# Mutating a nanobody against a T9SS sorting domain

The nanobody covers a largely nonpolar patch of β-strands, rich in methionine and valine and bordered by loops. This surface belongs to a T9SS type A sorting domain-containing protein from an Ignavibacteria bacterium.

Target sequence: MSVDEHSIAASPLPTLRLLPNPATGSVRVETGGAEIATVNVVDILGKVLDVPRSGATLDTSMLPAGMYVVMARVNNAVMSAMLMICNP

Starting nanobody: QVQLVESGGGLVQAGDSLRLSCAASGLTSSILFMGWFRQAPGREREFVASIFWSTGTAYGTDSVKGRFAISRDNAKNTMYLQMNSLKPEDTAVYYCAAFDMVDDFSLKSYWGQGTQVTVSS

Predicted starting complex, target first:
């Protein structure tokens, strides 16, 4: 008898809004006015990147072109979205 | 343990279509999204398309927009990539990947072994 992993119904995560996306040098995290407690930017290998933030704006100018995941805590909820970086 | 198996690759002519499949097993309830990446010889692996597992929202890179479509079958834990109007530039090994949120701010990626797609002119 094979050991099956127990399935737990997936809980959807709210989708974070990012503008612009794709981004070339900065991106704004849109929350409808809710305060952003923390933000992580993560590459496709799972590495948390050091991305400067001022309020709702992330400075992505040093990120290589590619796909990233942005995760943020807003009003005690974790929200996420894909972020595409296009470099000139 | 998460396992991803790609299938559906092959040799086709320009203008043809292919449908890639990615069968997933061992996915957890914390799965965030799955995606397709490709790598041509001598080039870096590049993003092709992805789909958020909870919502079905899809994203695709500009070079494939309008030609490729990503979809899922949650009952089978399978993701698909429908590739239409194939070009020689689409020749690559295609990988599926799954991205699992381990905690609030950590992401773990899982990768398949890849399936070769070759488009002759």
């Amino acid at each position: 008898m094979s050991v099956d992993e127990h399935s737990i119904a997936a809980s959807p995560l709210p989708t974070l809004r990012l503008l612009p996306n794709p981004a070339t040098g900065s991106v704004r995290v849109e929350t409808g006015g809710a305060e952003i407690a923390t933000v992580n930017v993560v590459d496709i290998l799972g590495k948390v990147l050091d991305v400067p933030r001022s309020g709702a704006t992330l400075d992505t100018s040093m990120l290589p072109a590619g796909m990233y995941v942005v995760m943020a805590r807003v009003n005690n909820a974790v929200m996420s979205a894909m972020l595409m970086i296009c470099n000139p | 343990q998460v396992q991803l198996v790609e299938s559906g690759g092959g040799l086709v002519q320009a203008g043809d279509s292919l449908r890639l499949s990615c069968a997933a097993s061992g996915l957890t309830s914390s799965i965030l999204f799955m995606g397709w990446f490709r790598q041509a010889p001598g080039r870096e692996r590049e993003f092709v398309a992805s789909i958020f597992w909870s919502t079905g929202t899809a994203y695709g890179t500009d070079s494939v927009k309008g030609r490729f479509a990503i979809s899922r079958d949650n009952a089978k834990n399978t993701m698909y990539l429908q590739m239409n109007s194939l070009k020689p530039e689409d020749t690559a090994v295609y990988y599926c990947a799954a991205f699992d949120m381990v905690d609030d701010f950590s992401l773990k990626s899982y990768w398949g072994q890849g399936t070769q797609v070759t488009v002759s002119s």

All structures and binding effects here are inferred by computation, not observed in experiments. Numbering runs sequentially along each chain, without an antibody scheme. Every mutation is in the binder, and each mutant is built from and compared with the template, the best design so far.

## 1. F105L and L107I

In CDR3, Phe105 lies against target Asn40, Met71, Ala72 and Arg73, with a backbone hydrogen bond to Asn40. Leu107 touches target Val42 and Val69.

The mutant is predicted to bind more tightly and becomes the template. Leu105 keeps the hydrogen bond and trades Arg73 for Thr38 and Val78, while Ile107 adds Gly46. These branched side chains may fit the strands more closely, though their contributions cannot be separated.

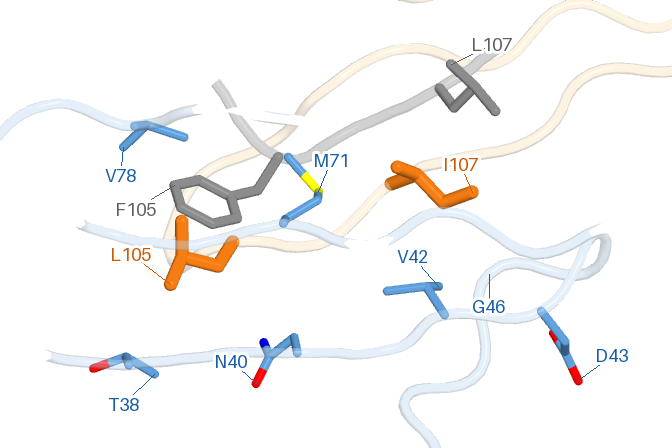
F105L and L107I near target Thr38, Asn40, Val42, Gly46, Met71 and Val78, with old side chains gray, new ones orange and target residues blue. In every panel, a dashed line is a polar contact in that particular model; a bond that most other predictions lack is treated as absent in the text.

## 2. F33Y and S109V

Phe33 in CDR1 rests on target Met67, Val69 and Met82. Ser109 in CDR3 hydrogen-bonds to the backbone of target Ile44.

Predicted engagement improves greatly, making this the template. The binder repositions, and Tyr33 hydrogen-bonds to target Ser80 and the Ala81 backbone. Val109 meets target Ile44 and Leu45, while binder Trp111 takes over the bond to the Ile44 backbone. The pair plausibly adds polar anchoring on one side and nonpolar burial on the other.

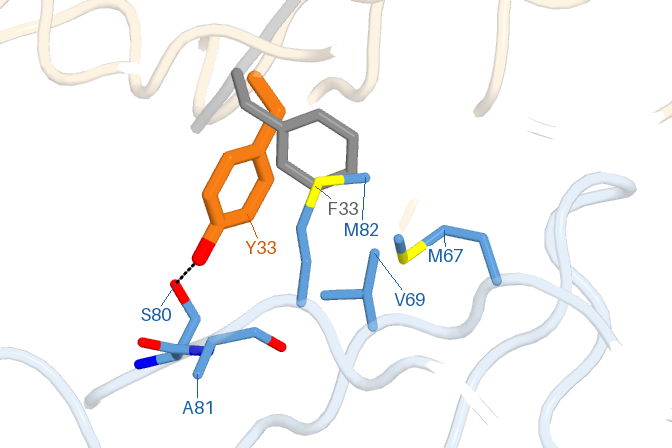
F33Y beside target Met67, Val69, Ser80, Ala81 and Met82.

## 3. Y33R and L105P

Tyr33 holds target Ser80 and Ala81 through hydrogen bonds, and Leu105 bonds through its backbone to target Asn40.

The computed verdict is a large loss, with no reliable placement of the binder. Arginine brings charge to a mostly nonpolar site, and proline lacks a backbone NH and restricts the loop. Either could be responsible.

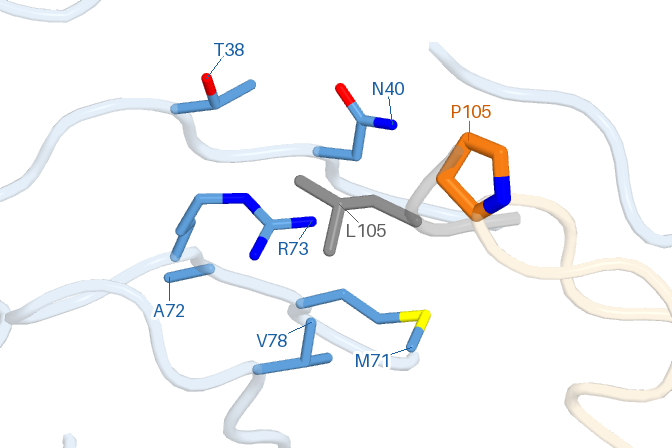
L105P overlaid on the template's pose, near target Asn40, Met71 and Val78.

## 4. Y33R and I107R

Tyr33 covers target Val69 and Met82, while Ile107 sits on target Val42, Val69 and Met71.

This mutant is expected to bind far less tightly, and its position on the target is uncertain. Burying charges among valines and methionines probably costs hydration that nothing repays.

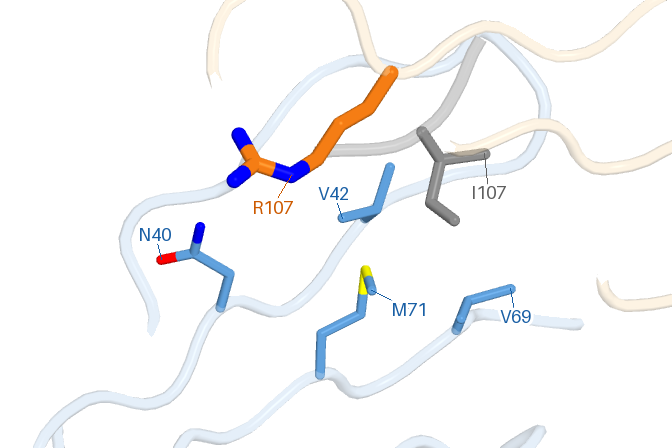
I107R overlaid on the template's pose, near target Val42, Val69 and Met71.

## 5. L105E and S106D

Leu105 nestles among target Thr38, Asn40, Met71, Ala72 and Val78. Ser106 only grazes target Met71.

Modelled engagement falls sharply, and no dependable complex emerges. Adjacent carboxylates likely suit this patch poorly, even with target Arg73 nearby.

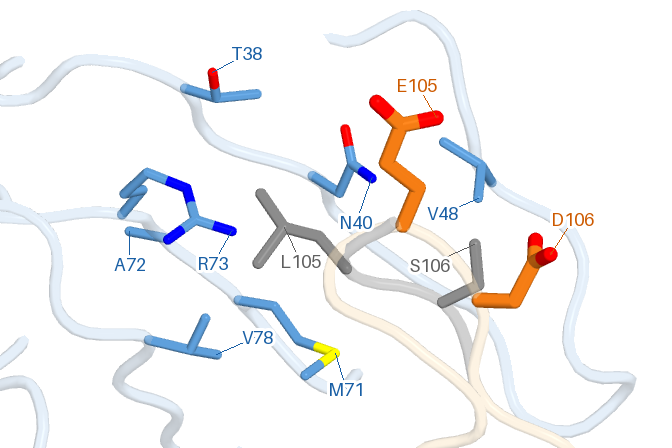
L105E and S106D overlaid on the template's pose, near target Asn40, Met71, Arg73 and Val78.

## 6. Y59R and F99G

Tyr59 in CDR2 has no persistent target contact. Phe99 in CDR3 touches target Ile44, Val69 and Met82.

The prediction is a large loss. Arg59 reaches target Met67 and Met84, but Gly99 makes no lasting contact. The binder moves, and its Tyr33 leaves target Ser80 and Ala81 for Ile44. Removing the central ring may let the interface rearrange.

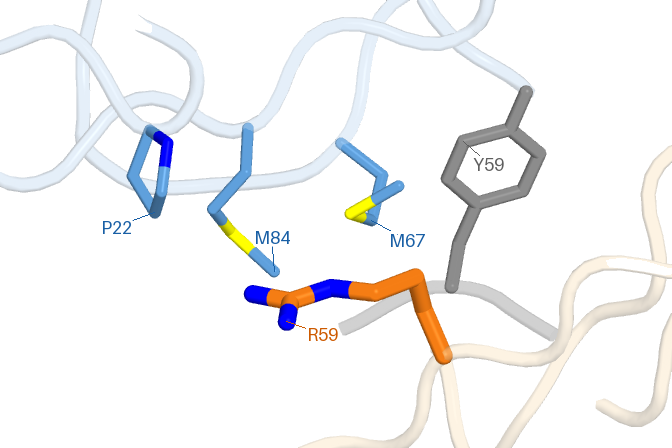
Y59R near target Pro22, Met67 and Met84, with the template overlaid on the new pose.

## 7. Y33M and S50R

Tyr33 bonds to target Ser80 and Ala81, and Ser50 in CDR2 touches target Met82.

The mutant is predicted to bind less tightly. In an altered orientation, Met33 touches only target Met67, while Arg50 stays against Met82. Methionine cannot replace the tyrosine's hydrogen bonds, though the bulky arginine may also contribute.

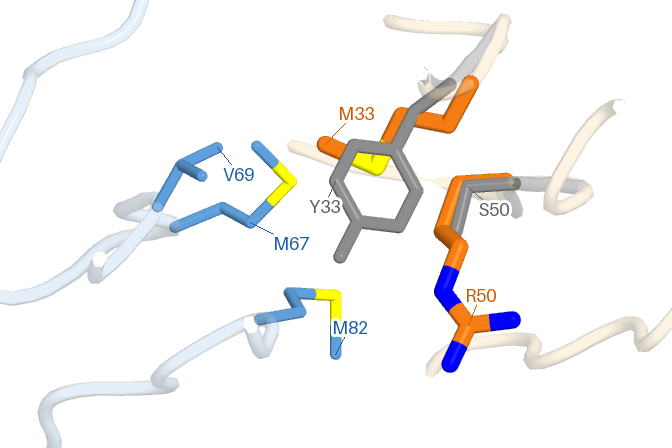
Y33M and S50R near target Met67, Val69 and Met82, with the template overlaid on the new pose.

## 8. F52M and M101R

Phe52 in CDR2 brushes target Thr15, and Met101 in CDR3 contacts target Met71.

Computed engagement improves, and this mutant becomes the template. Met52 remains marginal, whereas Arg101 spans target Leu13, Met71 and Val78. Arginine's hydrocarbon stem may cover these residues while its charged tip stays hydrated, but neither mutation is tested alone.

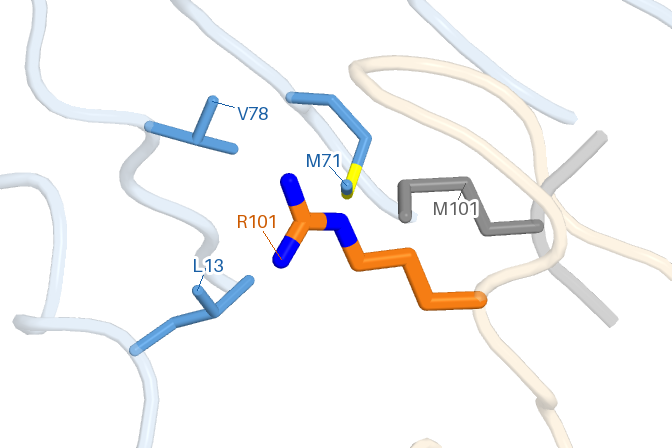
M101R beside target Leu13, Met71 and Val78.

## 9. D104E and K108R

In CDR3, Asp104 forms a salt bridge with target Arg73, and Lys108 has no consistent contact.

The predicted result is essentially no change, so the template stays. Glu104 keeps the bridge and adds target Val78, while Arg108 remains unengaged. Both mutations preserve charge, which may explain the tolerance.

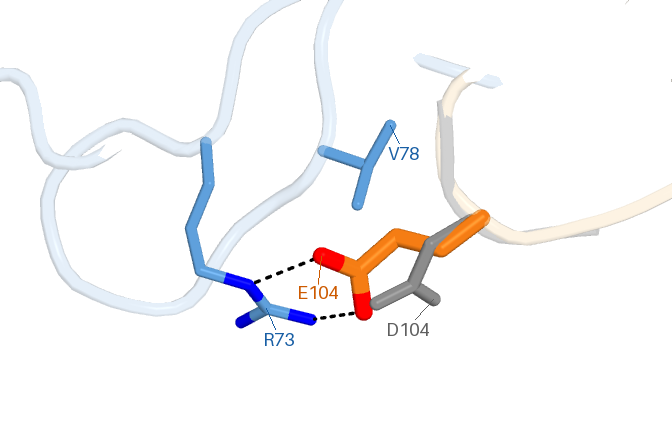
D104E beside target Arg73 and Val78.

## 10. S29V and L32N

In CDR1, Ser29 skims target Ala10, and Leu32 lies against target Leu13 and Met71.

The mutant is expected to bind much less tightly. Val29 picks up target Ala9, but Asn32 only grazes Leu13 and Ser80. A peripheral contact probably cannot make up for the leucine's nonpolar cover.

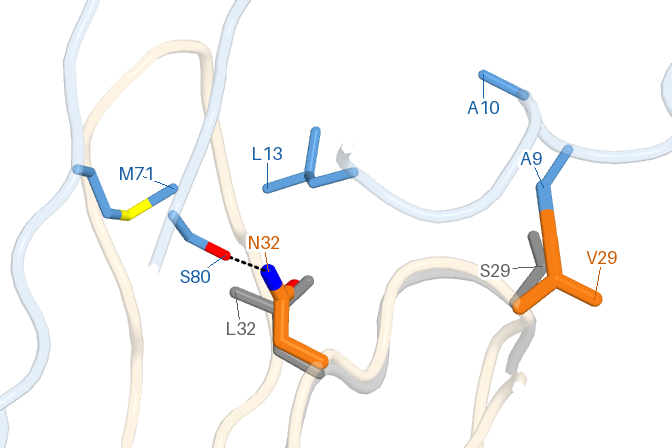
L32N and S29V near target Ala9, Ala10, Leu13, Met71 and Ser80.

## 11. Y59K and F99L

In the current template, Tyr59 touches target Met84, and Phe99 spans target Ile44, Met67 and Val69.

Predicted engagement drops steeply. Lys59 finds no lasting partner, Leu99 retains only Val69, and binder residues 32, 33 and 105 also lose contacts. Leucine may be too small to replace the ring, although the lysine confounds that reading.

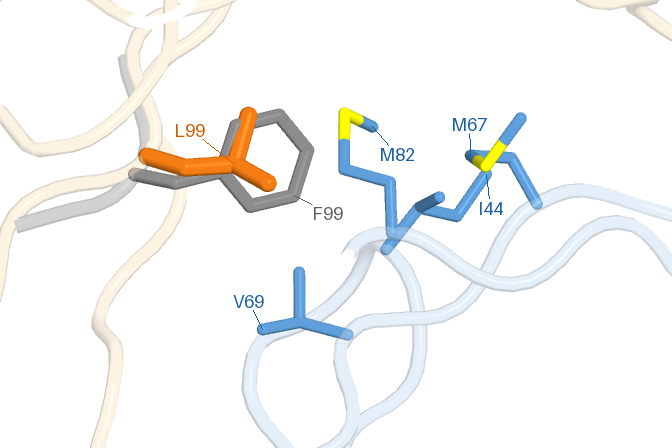
F99L near target Ile44, Met67, Val69 and Met82.

## 12. A58T and D104E

Ala58 in CDR2 makes no regular contact, and Asp104 pairs with target Arg73.

The computed call is no real change, and the template is retained. Thr58 stays unengaged, while Glu104 again keeps the salt bridge and touches target Val78. Either acid seems to serve here.

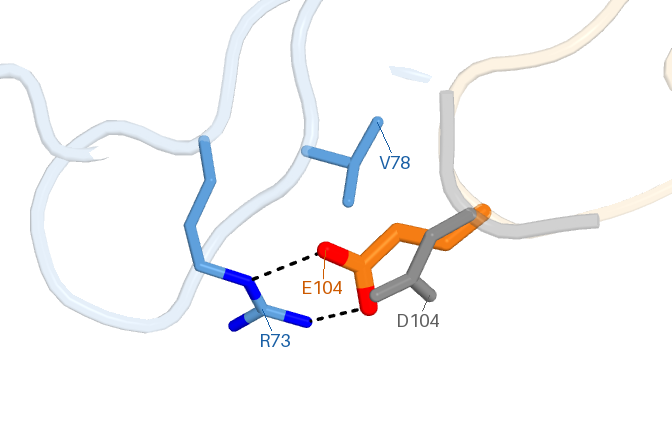
D104E next to target Arg73 and Val78.

## 13. S54H and Y59R

In CDR2, Ser54 meets target Pro12, and Tyr59 meets target Met84.

The mutant is predicted to bind about as tightly as the template, which stays. His54 keeps Pro12, and Arg59 hydrogen-bonds to the target's Met82 backbone. This tolerance points toward F99G as the main problem in mutant 6, though that used an earlier template.

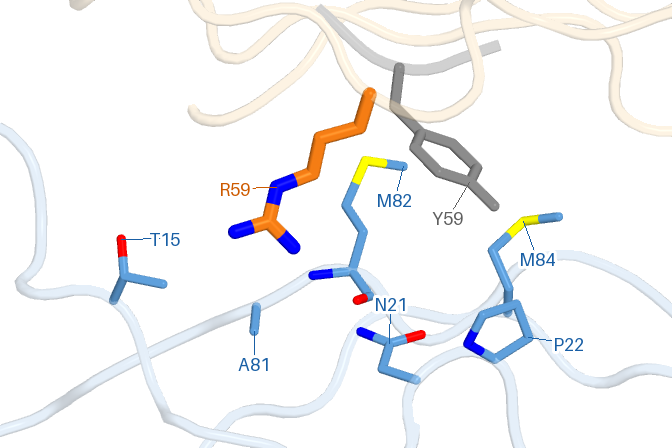
Y59R near target Pro22, Ala81, Met82 and Met84.

## 14. Y33E and D104Y

Tyr33 bonds to target Ser80 and Ala81, while Asp104 bridges to target Arg73.

Modelled engagement is greatly reduced, and the binder cannot be placed with confidence. The pair removes a salt bridge and exchanges an interface ring for a charge, so both mutations are plausible causes.

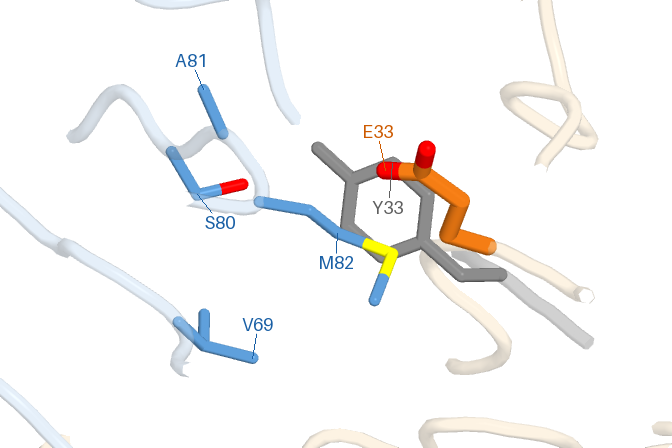
Y33E at the site formed by target Val69, Ser80, Ala81 and Met82.

## 15. R101Y and V109Y

Arg101 stretches over target Leu13, Met71 and Val78. Val109 contacts target Ile44 and Leu45.

The forecast is a large loss. Tyr101 keeps the same partners, while Tyr109 touches target Asp43, Ile44 and Gly46 but misses Leu45. Binder Phe99 loses its Ile44 contact and Trp111 its hydrogen bond, suggesting that the larger residue 109 crowds this loop.

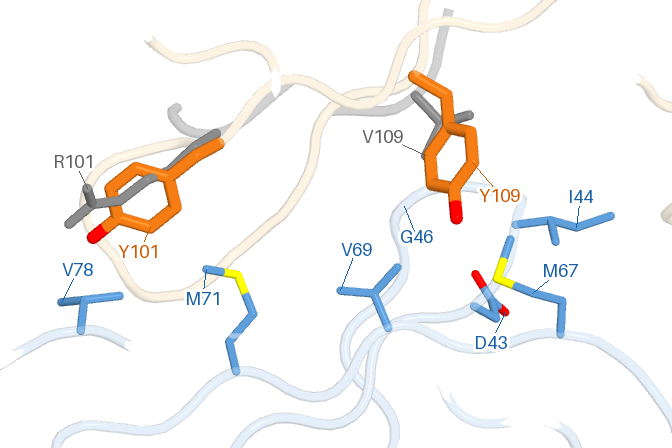
V109Y and R101Y near target Asp43, Ile44, Gly46, Met71 and Val78.

## 16. S54D and F99V

Ser54 touches target Pro12, and Phe99 covers target Ile44, Met67 and Val69.

The mutant is predicted to bind far less tightly. Asp54 keeps Pro12, but Val99 scarcely reaches Val69, and binder residues 32, 33 and 109 shed contacts. A smaller residue 99 again seems to loosen the interface, although the new charge could also matter.

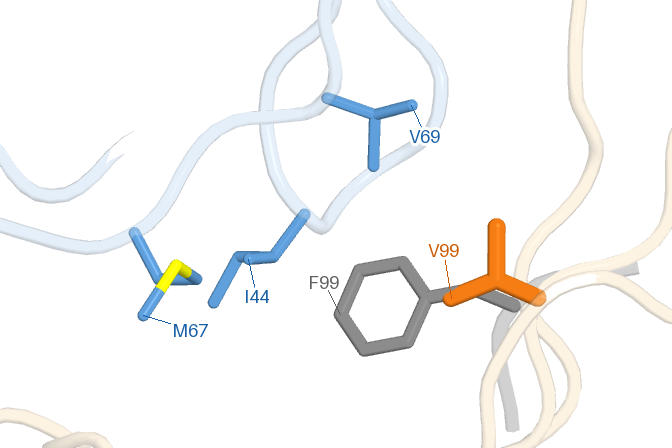
F99V near target Ile44, Met67 and Val69.

## 17. L105Y and V109T

Leu105 fills the site around target Asn40, Met71 and Val78, while Val109 rests against target Ile44 and Leu45.

Computed engagement declines sharply. Tyr105 touches only target Thr38 and loses the Asn40 hydrogen bond. Thr109 bonds to the Ile44 backbone but gives up Leu45. Phenylalanine fitted position 105 in the starting design, so ring size alone is an unlikely explanation; added polarity at either position may be the cost.

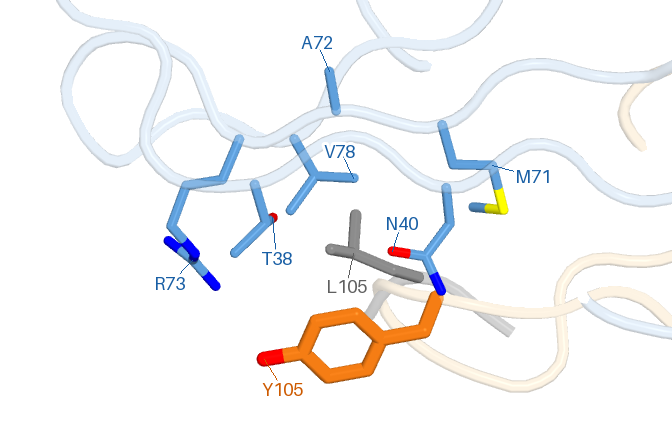
L105Y near target Thr38, Asn40, Met71 and Val78.

## 18. F99W and L105N

Phe99 contacts target Ile44, Met67 and Val69. Leu105 combines nonpolar contacts with its backbone bond to target Asn40.

The predicted outcome is a loss. The binder resettles, Trp99 misses Ile44, and Asn105 keeps only the backbone bond. Binder Arg101 also leaves target Met71 and Val78. Reduced nonpolar coverage probably outweighs the contacts gained elsewhere.

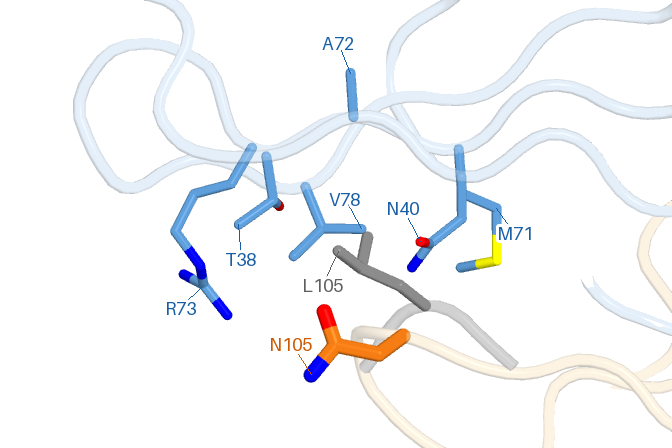
L105N near target Thr38, Asn40, Met71 and Val78.

## The final design and what the target favors

Mutant 8 is the best overall, carrying F33Y, F52M, M101R, F105L, L107I and S109V. It is predicted to bind far better than the starting nanobody, with a confidently modelled interface.

Final sequence: QVQLVESGGGLVQAGDSLRLSCAASGLTSSILYMGWFRQAPGREREFVASIMWSTGTAYGTDSVKGRFAISRDNAKNTMYLQMNSLKPEDTAVYYCAAFDRVDDLSIKVYWGQGTQVTVSS

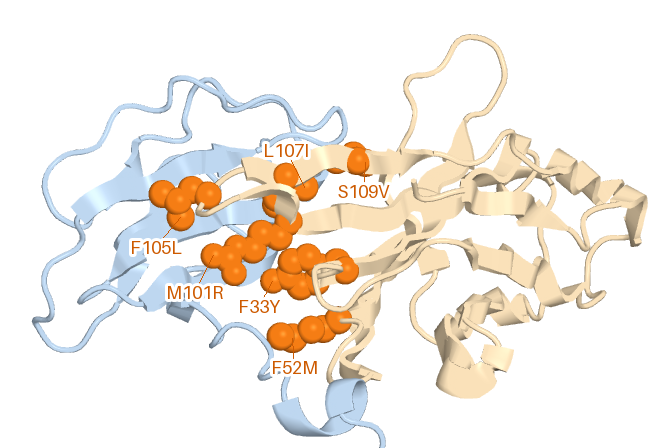
The final complex, with the target pale blue, the binder pale orange and side chains that differ from the start as orange spheres.

The predictions favor a nonpolar center with well-placed polar anchors. At binder position 33, tyrosine covers target Val69 and Met82 while bonding to Ser80 and Ala81. At 99, phenylalanine spans target Ile44, Met67 and Val69. Aliphatic residues suit the surrounding positions: leucine at 32 and 105, isoleucine at 107 and valine at 109. The binder's framework adds Phe37 and Trp111 against target Ile44, and Phe47 against Met67 and Met84.

Charge appears acceptable in particular places: an acid at binder position 104 facing target Arg73, and arginine at 101 or 59. Positions 54, 58 and 108 tolerate some change.

The predictions disfavor mutants that replace Tyr33, shrink Phe99, put polar residues at 32 or 105, introduce proline at 105 or charge at 107, or enlarge 109. Because every mutant carries a pair of mutations, these preferences remain inferences, best supported where several pairings agree.